# Design review of a nanobody against an RRM domain

The binder covered a face of strands and adjoining loops on an RRM domain-containing protein from Protostomia. This surface offered aromatic rings for packing, along with charged side chains and exposed backbone for polar pairing. The binder was a 116-residue nanobody, numbered here sequentially rather than by an antibody scheme.

Target sequence: MILFLLGQSLGYGFVNYVRQEDALKAVSTLNGLRLQNKTIKVSFARPSSESIKGANLYVSGLPKSMSQPELENLFRPYGQIITSRILSDNITG

Starting binder: EVQLVESGGGLVQAGGSLGLSCSASGLDFIDYEYGWYRQAPGKQREFVARIMFDDDTTYADTVKGRFTISRDNAKNTVYLQMNSLKPEDTAVYYCSSQNKYGVSYWGQGTLVTVSS

Computed backbone of the complex, before any changes:
């Protein structure tokens, strides 16, 4: 019956660090990393106004099976994370 | 309040072309990914095309090579150019957006009818 169309991971995500220098270390270390048969790309998300704290990274090329906790574990060694999220398809909401 | 308003739908003959627009307001346009979805009568809504925050695009297999999604950040508008239209492309087309937190918004839809 219901099942339903749960949103599938799009292979994209965001990781927001407290400190910009930590985000820089994550970019320099993780951009280009191969996971399974995919290559991850890590870059700074669009710069926001100077009033926004932290440094937000946009991540693509993630395996579709990766969960949000796995994403956070991958990025955790580089600094304190404010938030992380994997984006899902809009079809289910 | 966030609003997405689609326009450009209409009746077109098979083999023809039609361009759809989606005007977005009430949001910071470049902080969202955008997509087009469609729903034919009696069917479930299905994915058509998506443009991500870095302008990377993805298409459903049924429209690859015929449809192109794009956006104009200065006009807060997303486009879907549809070429080589087929009767099975007949549907209501919906614009959608999703921010980095997973919050989504939908337009009310615009009808595209492709006659044979």
């Amino acid at each position: 019956m219901i099942l339903f169309l749960l949103g599938q991971s799009l292979g994209y995500g965001f990781v927001n660090y407290v400190r910009q220098e930590d985000a820089l270390k994550a970019v320099s270390t993780l951009n280009g990393l191969r996971l399974q048969n995919k290559t991850i790309k890590v870059s700074f998300a669009r710069p926001s106004s100077e009033s926004i704290k932290g440094a937000n990274l946009y991540v693509s090329g993630l395996p579709k099976s990766m969960s949000q906790p796995e994403l956070e574990n991958l990025f955790r060694p580089y600094g304190q994370i404010i938030t992380s999220r994997i984006l899902s398809d809009n079809i289910t909401g | 309040e966030v609003q997405l308003v689609e326009s450009g739908g209409g009746l077109v003959q098979a083999g023809g072309s039609l361009g759809l627009s989606c005007s977005a307001s009430g949001l910071d346009f470049i902080d969202y990914e955008y997509g087009w979805y469609r729903q034919a009568p009696g069917k479930q809504r299905e994915f058509v095309a998506r443009i991500m925050f870095d302008d990377d695009t993805t298409y459903a297999d049924t429209v690859k090579g015929r449809f192109t999604i794009s956006r104009d950040n200065a006009k807060n508008t997303v486009y879907l150019q549809m070429n080589s239209l087929k009767p099975e492309d007949t549907a209501v087309y919906y614009c959608s957006s999703q921010n980095k937190y997973g919050v989504s918004y939908w337009g009310q839809g615009t009808l595209v009818t492709v006659s044979s």

The target's strands presented Y12, F14 and Y58, flanked by one loop from A45 to S49 and another from L87 to I91. At the start, the binder's CDR2 lay on the aromatic rings, CDR1 reached target R46, and CDR3 and the framework met the L87 to I91 loop.

All structures and binding effects came from computed models of the interface, not from measurement. Each mutant was compared with the incumbent, the best design at that point. Residues below belong to the binder unless marked as the target's.

## 1. Q98M

With Q98M, the incumbent was predicted to remain by far the better binder. Q98, in CDR3, had hydrogen-bonded to the backbone of target S88. Methionine has a similar length but lacks the amide, and the mutant could not be placed reliably on the target. The starting design may have depended on that polar link.

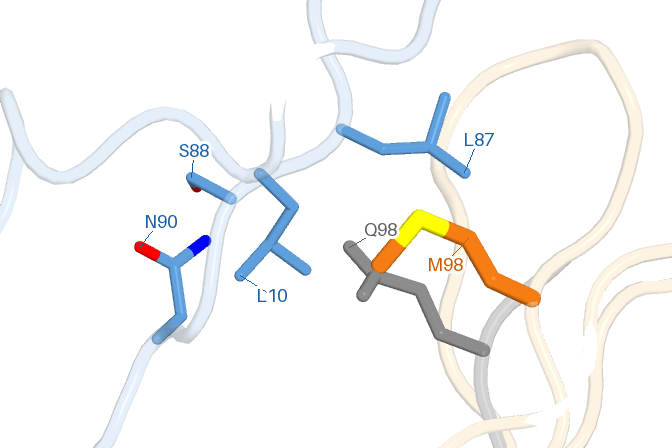
Q98M near target L10, L87, S88 and N90, with the old side chain gray, the new one orange and target residues blue. These views use one predicted model apiece and draw its polar contacts as dashes; the discussion ignores those that don't recur across predictions.

## 2. F53N

For the F53N mutant, binding was expected to fall far below the incumbent's. The ring of F53, in CDR2, had rested against target F14, Y58 and L87. With a small, polar asparagine there, no dependable binding geometry emerged, plausibly because nothing else in this design replaced the lost hydrophobic cover.

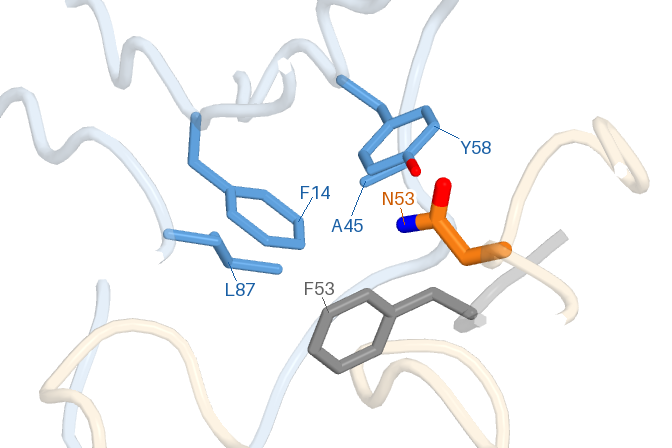
F53N beside target F14, A45, Y58 and L87.

## 3. E33D, S96A, Y101F and G102E

Introducing E33D, S96A, Y101F and G102E greatly decreased predicted affinity. In CDR3, S96 had hydrogen-bonded to target N90, the Y101 backbone had bonded to target R85, and G102 had grazed target R85 and L87. E33, in CDR1, had no consistent partner. Alanine removed a bonding hydroxyl, and glutamate added bulk and charge near the target, but the mutant's placement was uncertain and no single change could be blamed.

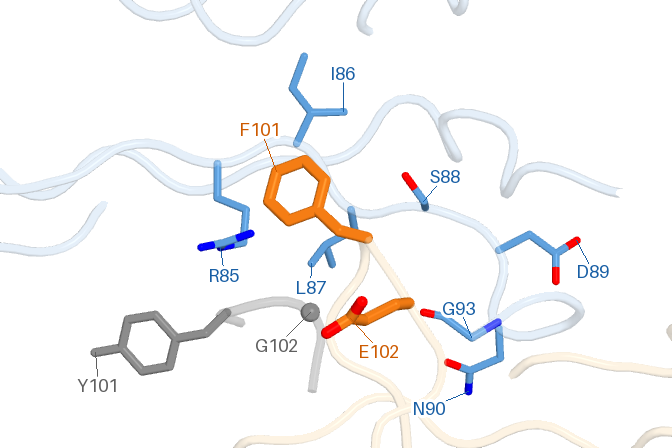
Y101F and G102E laid onto the earlier design's pose, near target R85 through N90.

## 4. Q98R

The predicted effect of Q98R, judged against the incumbent, was a large reduction in binding. The glutamine that had bonded to the backbone of target S88 gave way to a longer, charged side chain, and no reliable complex resulted. Arginine can also donate hydrogen bonds, so that ability alone seemed insufficient here.

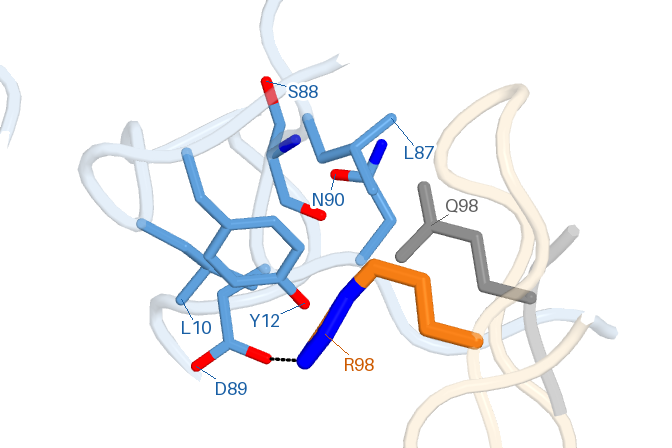
Q98R among target L10, Y12 and L87 through N90.

## 5. S104T

With S104T introduced, binding was predicted to weaken. S104, in CDR3, had hydrogen-bonded to target N90. Threonine keeps the hydroxyl but adds a methyl group, which may have crowded the site or turned the hydroxyl away. The modelled complex was too uncertain to tell.

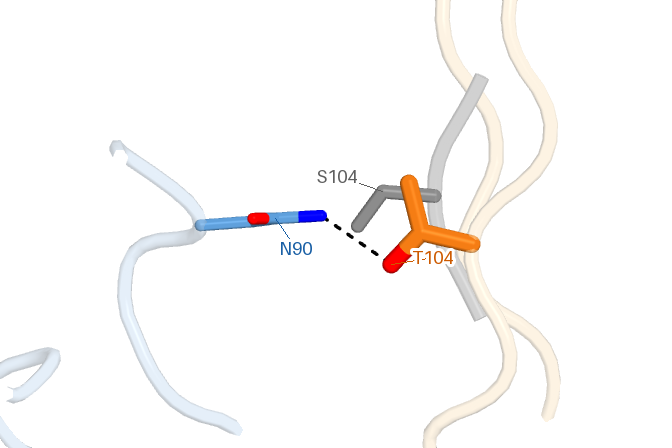
S104T next to target N90.

## 6. S96R

The S96R change hurt predicted binding. S96 had been another hydrogen-bond partner of target N90, a residue also contacted by Y37, S104 and W106. The mutant had no well-defined position on the target, and a reasonable inference was that arginine was too large for such close surroundings.

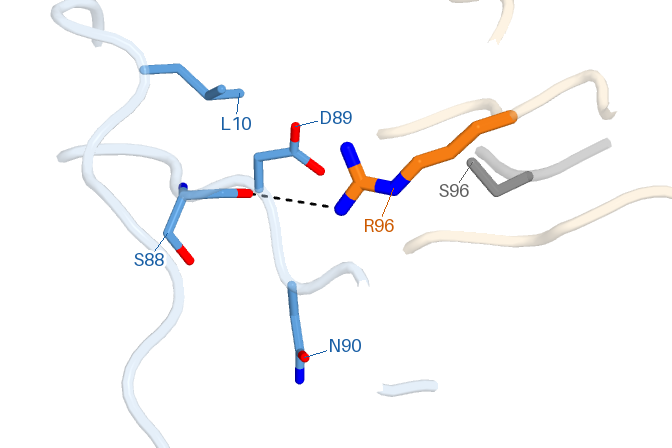
S96R near target L10, S88, D89 and N90.

## 7. I30Y, F53M, D54T and G102S

Against a mutant carrying I30Y, F53M, D54T and G102S, the incumbent was predicted to be much the better binder. I30, in CDR1, had leaned on target R46, F53 had covered target F14, Y58 and L87, and D54 had touched target Y58. G102 had made only glancing contact. Reshaping these positions together may have disturbed the fit, but without a trustworthy structure their effects could not be separated.

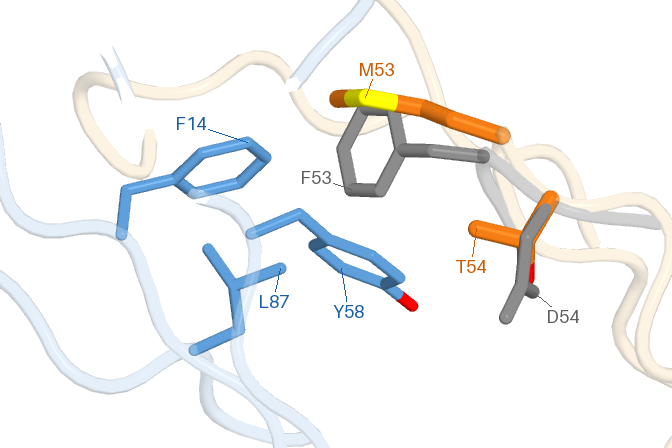
F53M and D54T laid onto the earlier design's pose, beside target F14, Y58 and L87.

## 8. D31G, D56I, N99D and V103E

Once D31G, D56I, N99D and V103E were combined, binding was expected to decrease sharply. D56, in CDR2, had made a hydrogen bond to target Y12 that an isoleucine side chain cannot form. D31 and N99 had only brushed target R46 and L87, respectively, and V103 had no regular contact. The mutant did not dock convincingly, leaving the cause open, and the starting design remained the incumbent.

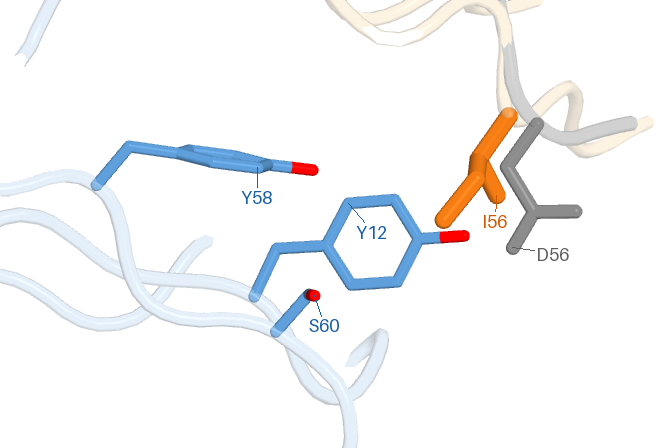
D56I near target Y12, Y58 and S60.

## 9. G102N

Introducing G102N increased the binder's predicted affinity. Glycine at this CDR3 position had only skimmed target R85 and L87. Asparagine hydrogen-bonded to the backbone of target I86 and S88 and lay against target L87 between them. An amide can both donate and accept hydrogen bonds, which probably suited this exposed stretch of main chain.

Elsewhere, framework W106 gained packing against target I91 and G93, while the Y101 backbone lost its bond to target R85. G102N was carried forward in the new incumbent.

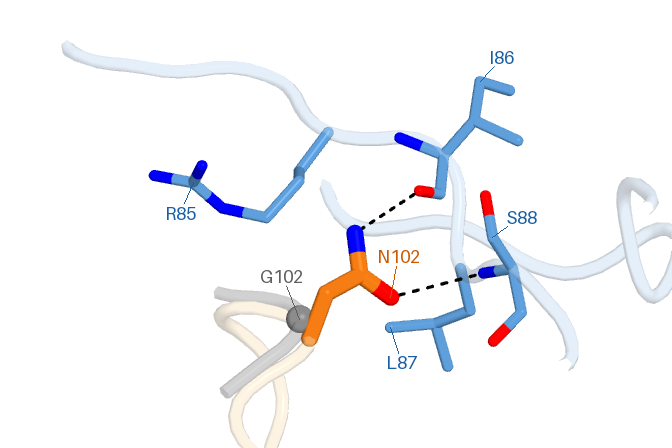
G102N alongside target R85, I86, L87 and S88.

## 10. K100E

The computed effect of K100E on binding was an improvement over the incumbent. K100, in CDR3, had packed against target F14 and bonded through its backbone to target R85. Glutamate kept the packing and exchanged that bond for one to target N56. Its methylene groups could apparently still lie against the ring while its carboxylate offered an acceptor for the target's amide. K100E joined G102N in the incumbent.

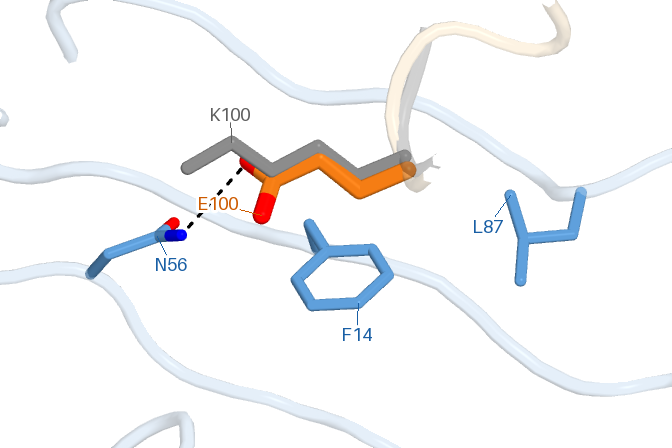
K100E with target F14, N56 and L87.

## 11. D31G, Q98R, N102G and V103R

With D31G, Q98R, N102G and V103R introduced, binding was predicted to weaken greatly. D31 had rested on target S48, and V103 had lacked a steady partner. Q98 had bonded to the backbone of target S88, and N102 to that of target I86 and S88. Replacing both amides plausibly loosened the hold of CDR3, although the mutant gave no reliable structure in which to check this.

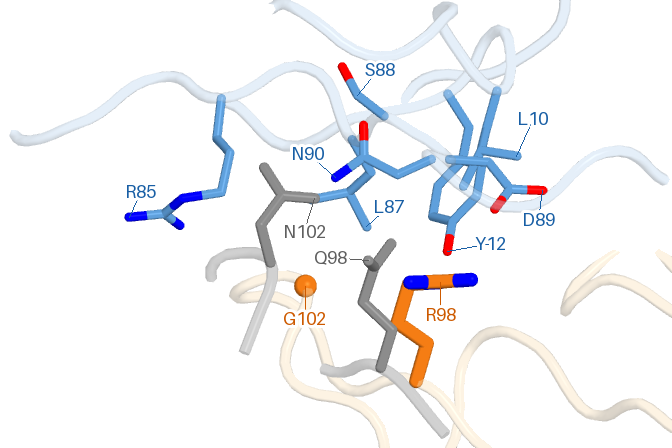
Q98R and N102G near target L10, Y12, R85 and L87 through N90.

## 12. D31G, D56I, E100K and N102G

Together, D31G, D56I, E100K and N102G severely hurt predicted binding. The mutant undid both accepted changes, removing the side chains that had bonded to target N56 and the backbone of target I86 and S88. It also replaced D31, which had touched target S48, and D56, the partner of target Y12. Its binding geometry was unresolved. The reversions probably contributed, but their share was unknown.

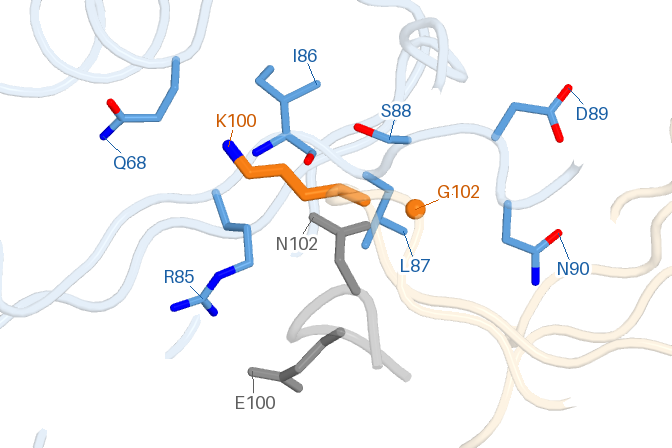
E100K and N102G laid onto the earlier design's pose, with target Q68 and R85 through N90.

## 13. E33M, F53N, D54L and T58D

With E33M, F53N, D54L and T58D, the mutant was predicted to outperform the incumbent by a wide margin. In CDR1, E33 had scarcely reached target L10, whereas M33 packed against target F14 and L87. In CDR2, N53 kept the contacts with target F14 and Y58, gave up target L87, added target A45 and hydrogen-bonded to the backbone of target R46. The backbone of F53 had previously bonded to that arginine. L54 packed against target R46 as well as target Y58, which D54 had already touched. Position 58 only grazed target Y12 before and after.

Nearby, D55 gained a salt bridge to target R46, D28 settled against target S49, and D31 bonded to that serine's backbone. R50 lost its packing against target L10, and D56 its bond to target Y12.

Since F53N alone had fared badly in the starting design, context evidently mattered. M33 may have taken over the hydrophobic role of F53, freeing position 53 for polar contact, but no mutant isolated this. All four changes were carried forward.

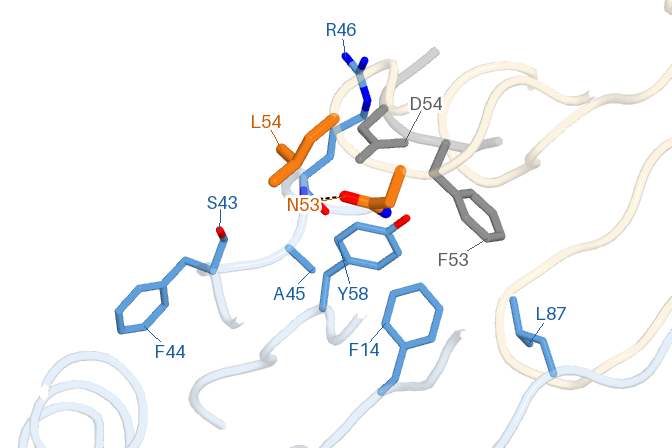
F53N and D54L beside target F14, A45, R46, Y58 and L87.

## 14. Q98M

When Q98M was made in the new incumbent, binding was expected to stay about level. Methionine gave up the bond to the backbone of target S88 and packed against target L10 and L87, while N102 lost its bond to the backbone of target I86. Hydrophobic contact seemed to offset the polar losses. The same change had been very costly at the start, so the remodelled interface perhaps depended less on this glutamine. The incumbent kept Q98.

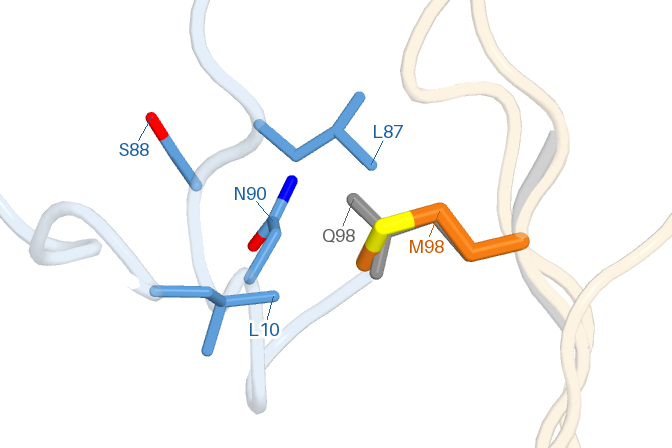
Q98M near target L10, L87, S88 and N90.

## 15. I30L

Introducing I30L greatly decreased predicted affinity. I30 had only lightly touched target R46, P47 and S49, and leucine made no lasting contact. Its CDR1 neighbours D28 and D31 lost hydrogen bonds to target S49 and its backbone, respectively, and formed salt bridges with target R46 instead. The branched shape of isoleucine may have held CDR1 toward the serine, and the new salt bridges apparently did not compensate.

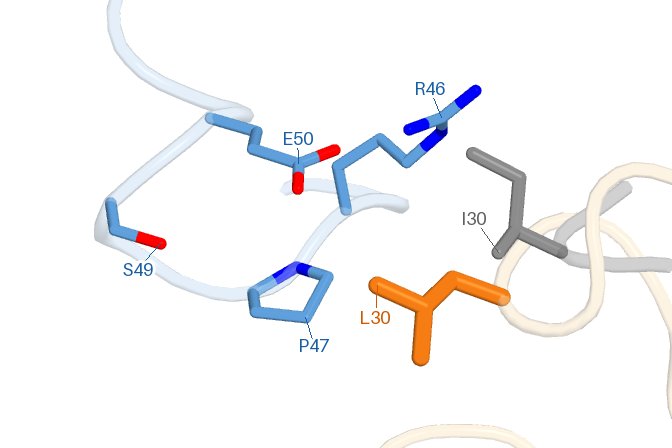
I30L near target R46, P47, S49 and E50.

## 16. D31S, L54F, N102A and S104Y

The predicted effect of D31S, L54F, N102A and S104Y was a large reduction in binding. Each replaced residue had been engaged: D31 with target S48 and S49, L54 with target R46 and Y58, N102 with target I86 through S88, and S104 with target N90. Alanine removed a bonding amide, and the new rings may have been too bulky. The mutant could not be positioned with confidence, so the loss was not traceable to one change.

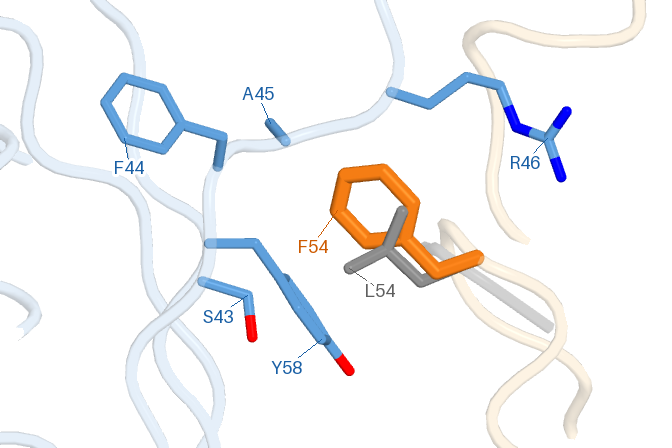
L54F laid onto the earlier design's pose, beside target S43 through R46 and Y58.

## 17. N102G

With N102G alone, binding was predicted to weaken greatly. Glycine gave up the bonds to the backbone of target I86 and S88 and merely brushed target R85 and L87. D28 and D31 also lost contacts with target S49, although Y37 and R50 gained packing against target D89 and L10, respectively. This reversion isolated the value of the asparagine and suggested that it helped seat the binder beyond its own site.

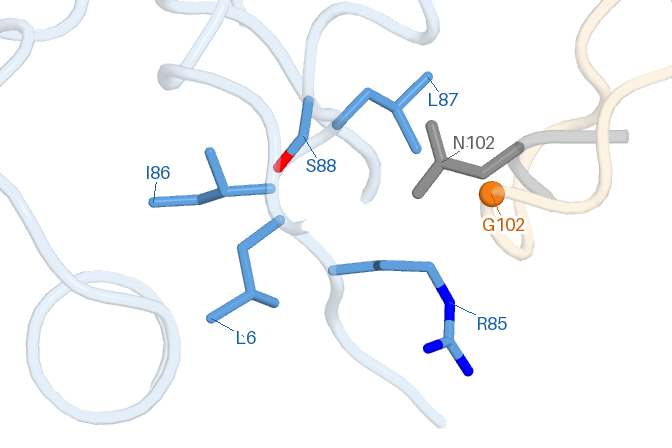
N102G with target L6 and R85 through S88.

## 18. N53I, L54D, Q98M and E100M

The combination of N53I, L54D, Q98M and E100M badly hurt predicted binding. I53 still touched target F14 and Y58 but lost target A45 and the bond to the backbone of target R46. D54 retained only target Y58. M98 traded its bond to the backbone of target S88 for contact with target L87. M100 stayed on target F14 and bonded through its backbone to target R85, but lost target N56.

CDR1 again lost contacts with target S49. Nonpolar packing seemed a poor substitute for this set of side-chain hydrogen bonds, though the individual costs were unknown.

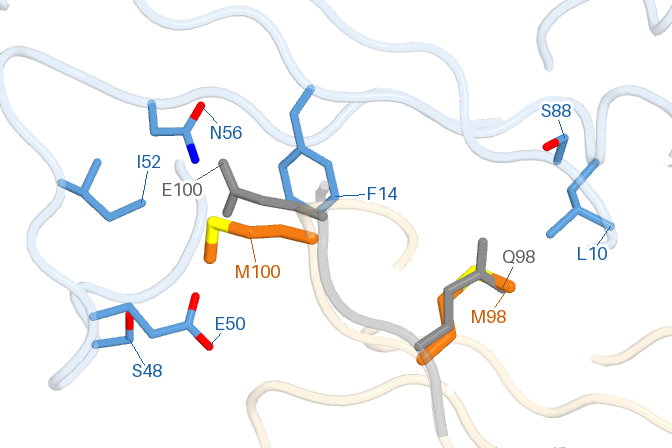
E100M and Q98M among target L10, F14, N56 and S88.

## 19. N53W

Against N53W, the incumbent was predicted to be the far better binder. Tryptophan covered target F14, Y58 and L87, as phenylalanine once had, but lost target A45 and the bond to the backbone of target R46. D28 and D31 shifted from target S49 to salt bridges with target R46. With M33 already on the hydrophobic patch, a large ring probably added little and displaced a useful polar arrangement.

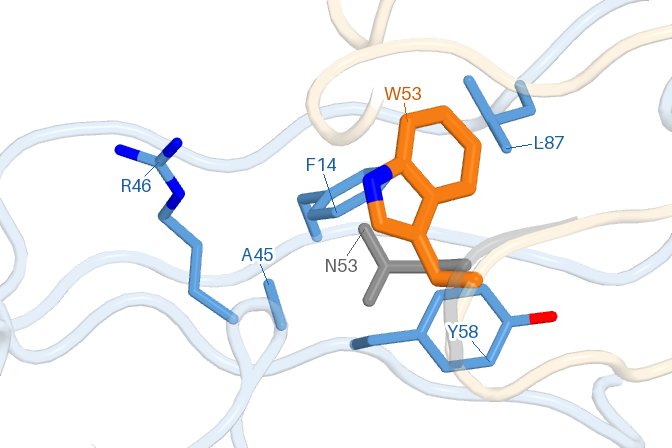
N53W beside target F14, A45, R46, Y58 and L87.

## The final design and what the target wanted

The best design was mutant 13, which carried E33M, F53N, D54L, T58D, K100E and G102N. It was predicted to bind far better than the start, and its interface was modelled with confidence.

Final binder: EVQLVESGGGLVQAGGSLGLSCSASGLDFIDYMYGWYRQAPGKQREFVARIMNLDDTDYADTVKGRFTISRDNAKNTVYLQMNSLKPEDTAVYYCSSQNEYNVSYWGQGTLVTVSS

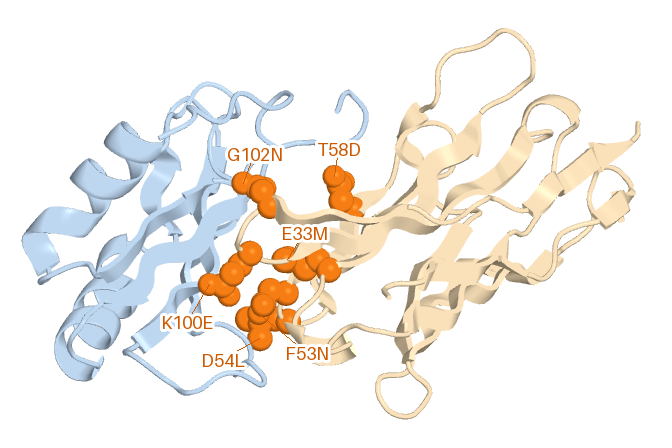
The whole final complex, with the target pale blue, the binder pale orange and side chains that differ from the start as orange spheres.

Along target I86 to I91, the predictions favored compact polar side chains. The clearest case was N102, whose amide paired with the target's backbone and was tested by both addition and removal. Q98 bonded to the same stretch, and methionine matched it only in the final background. Serines at 96 and 104 were preferred to the replacements tried near target N90, while framework Y37, R45 and W106 packed against target I91.

On the aromatic face, the predictions favored hydrophobic cover combined with hydrogen bonds. E100 lay on target F14 and bonded to target N56, with R50 and M52 on target Y12 and D56 on target Y58. M33, N53 and L54 covered the patch around target F14, Y58 and L87, but were supported only as a group with D58, which made little contact. At the neighbouring loop, the favored arrangement kept I30, placed D28 and D31 on target S49, and paired D55 with target R46. Framework R71 lay close to that arginine, a possible repulsion left untested.

The predictions argued against arginine at 96 or 98, threonine at 104, glycine at 102, leucine at 30 and tryptophan at 53, and against asparagine at 53 without supporting changes. They also disfavored mutants in which CDR1 lost its contacts with target S49, even when new salt bridges appeared in exchange.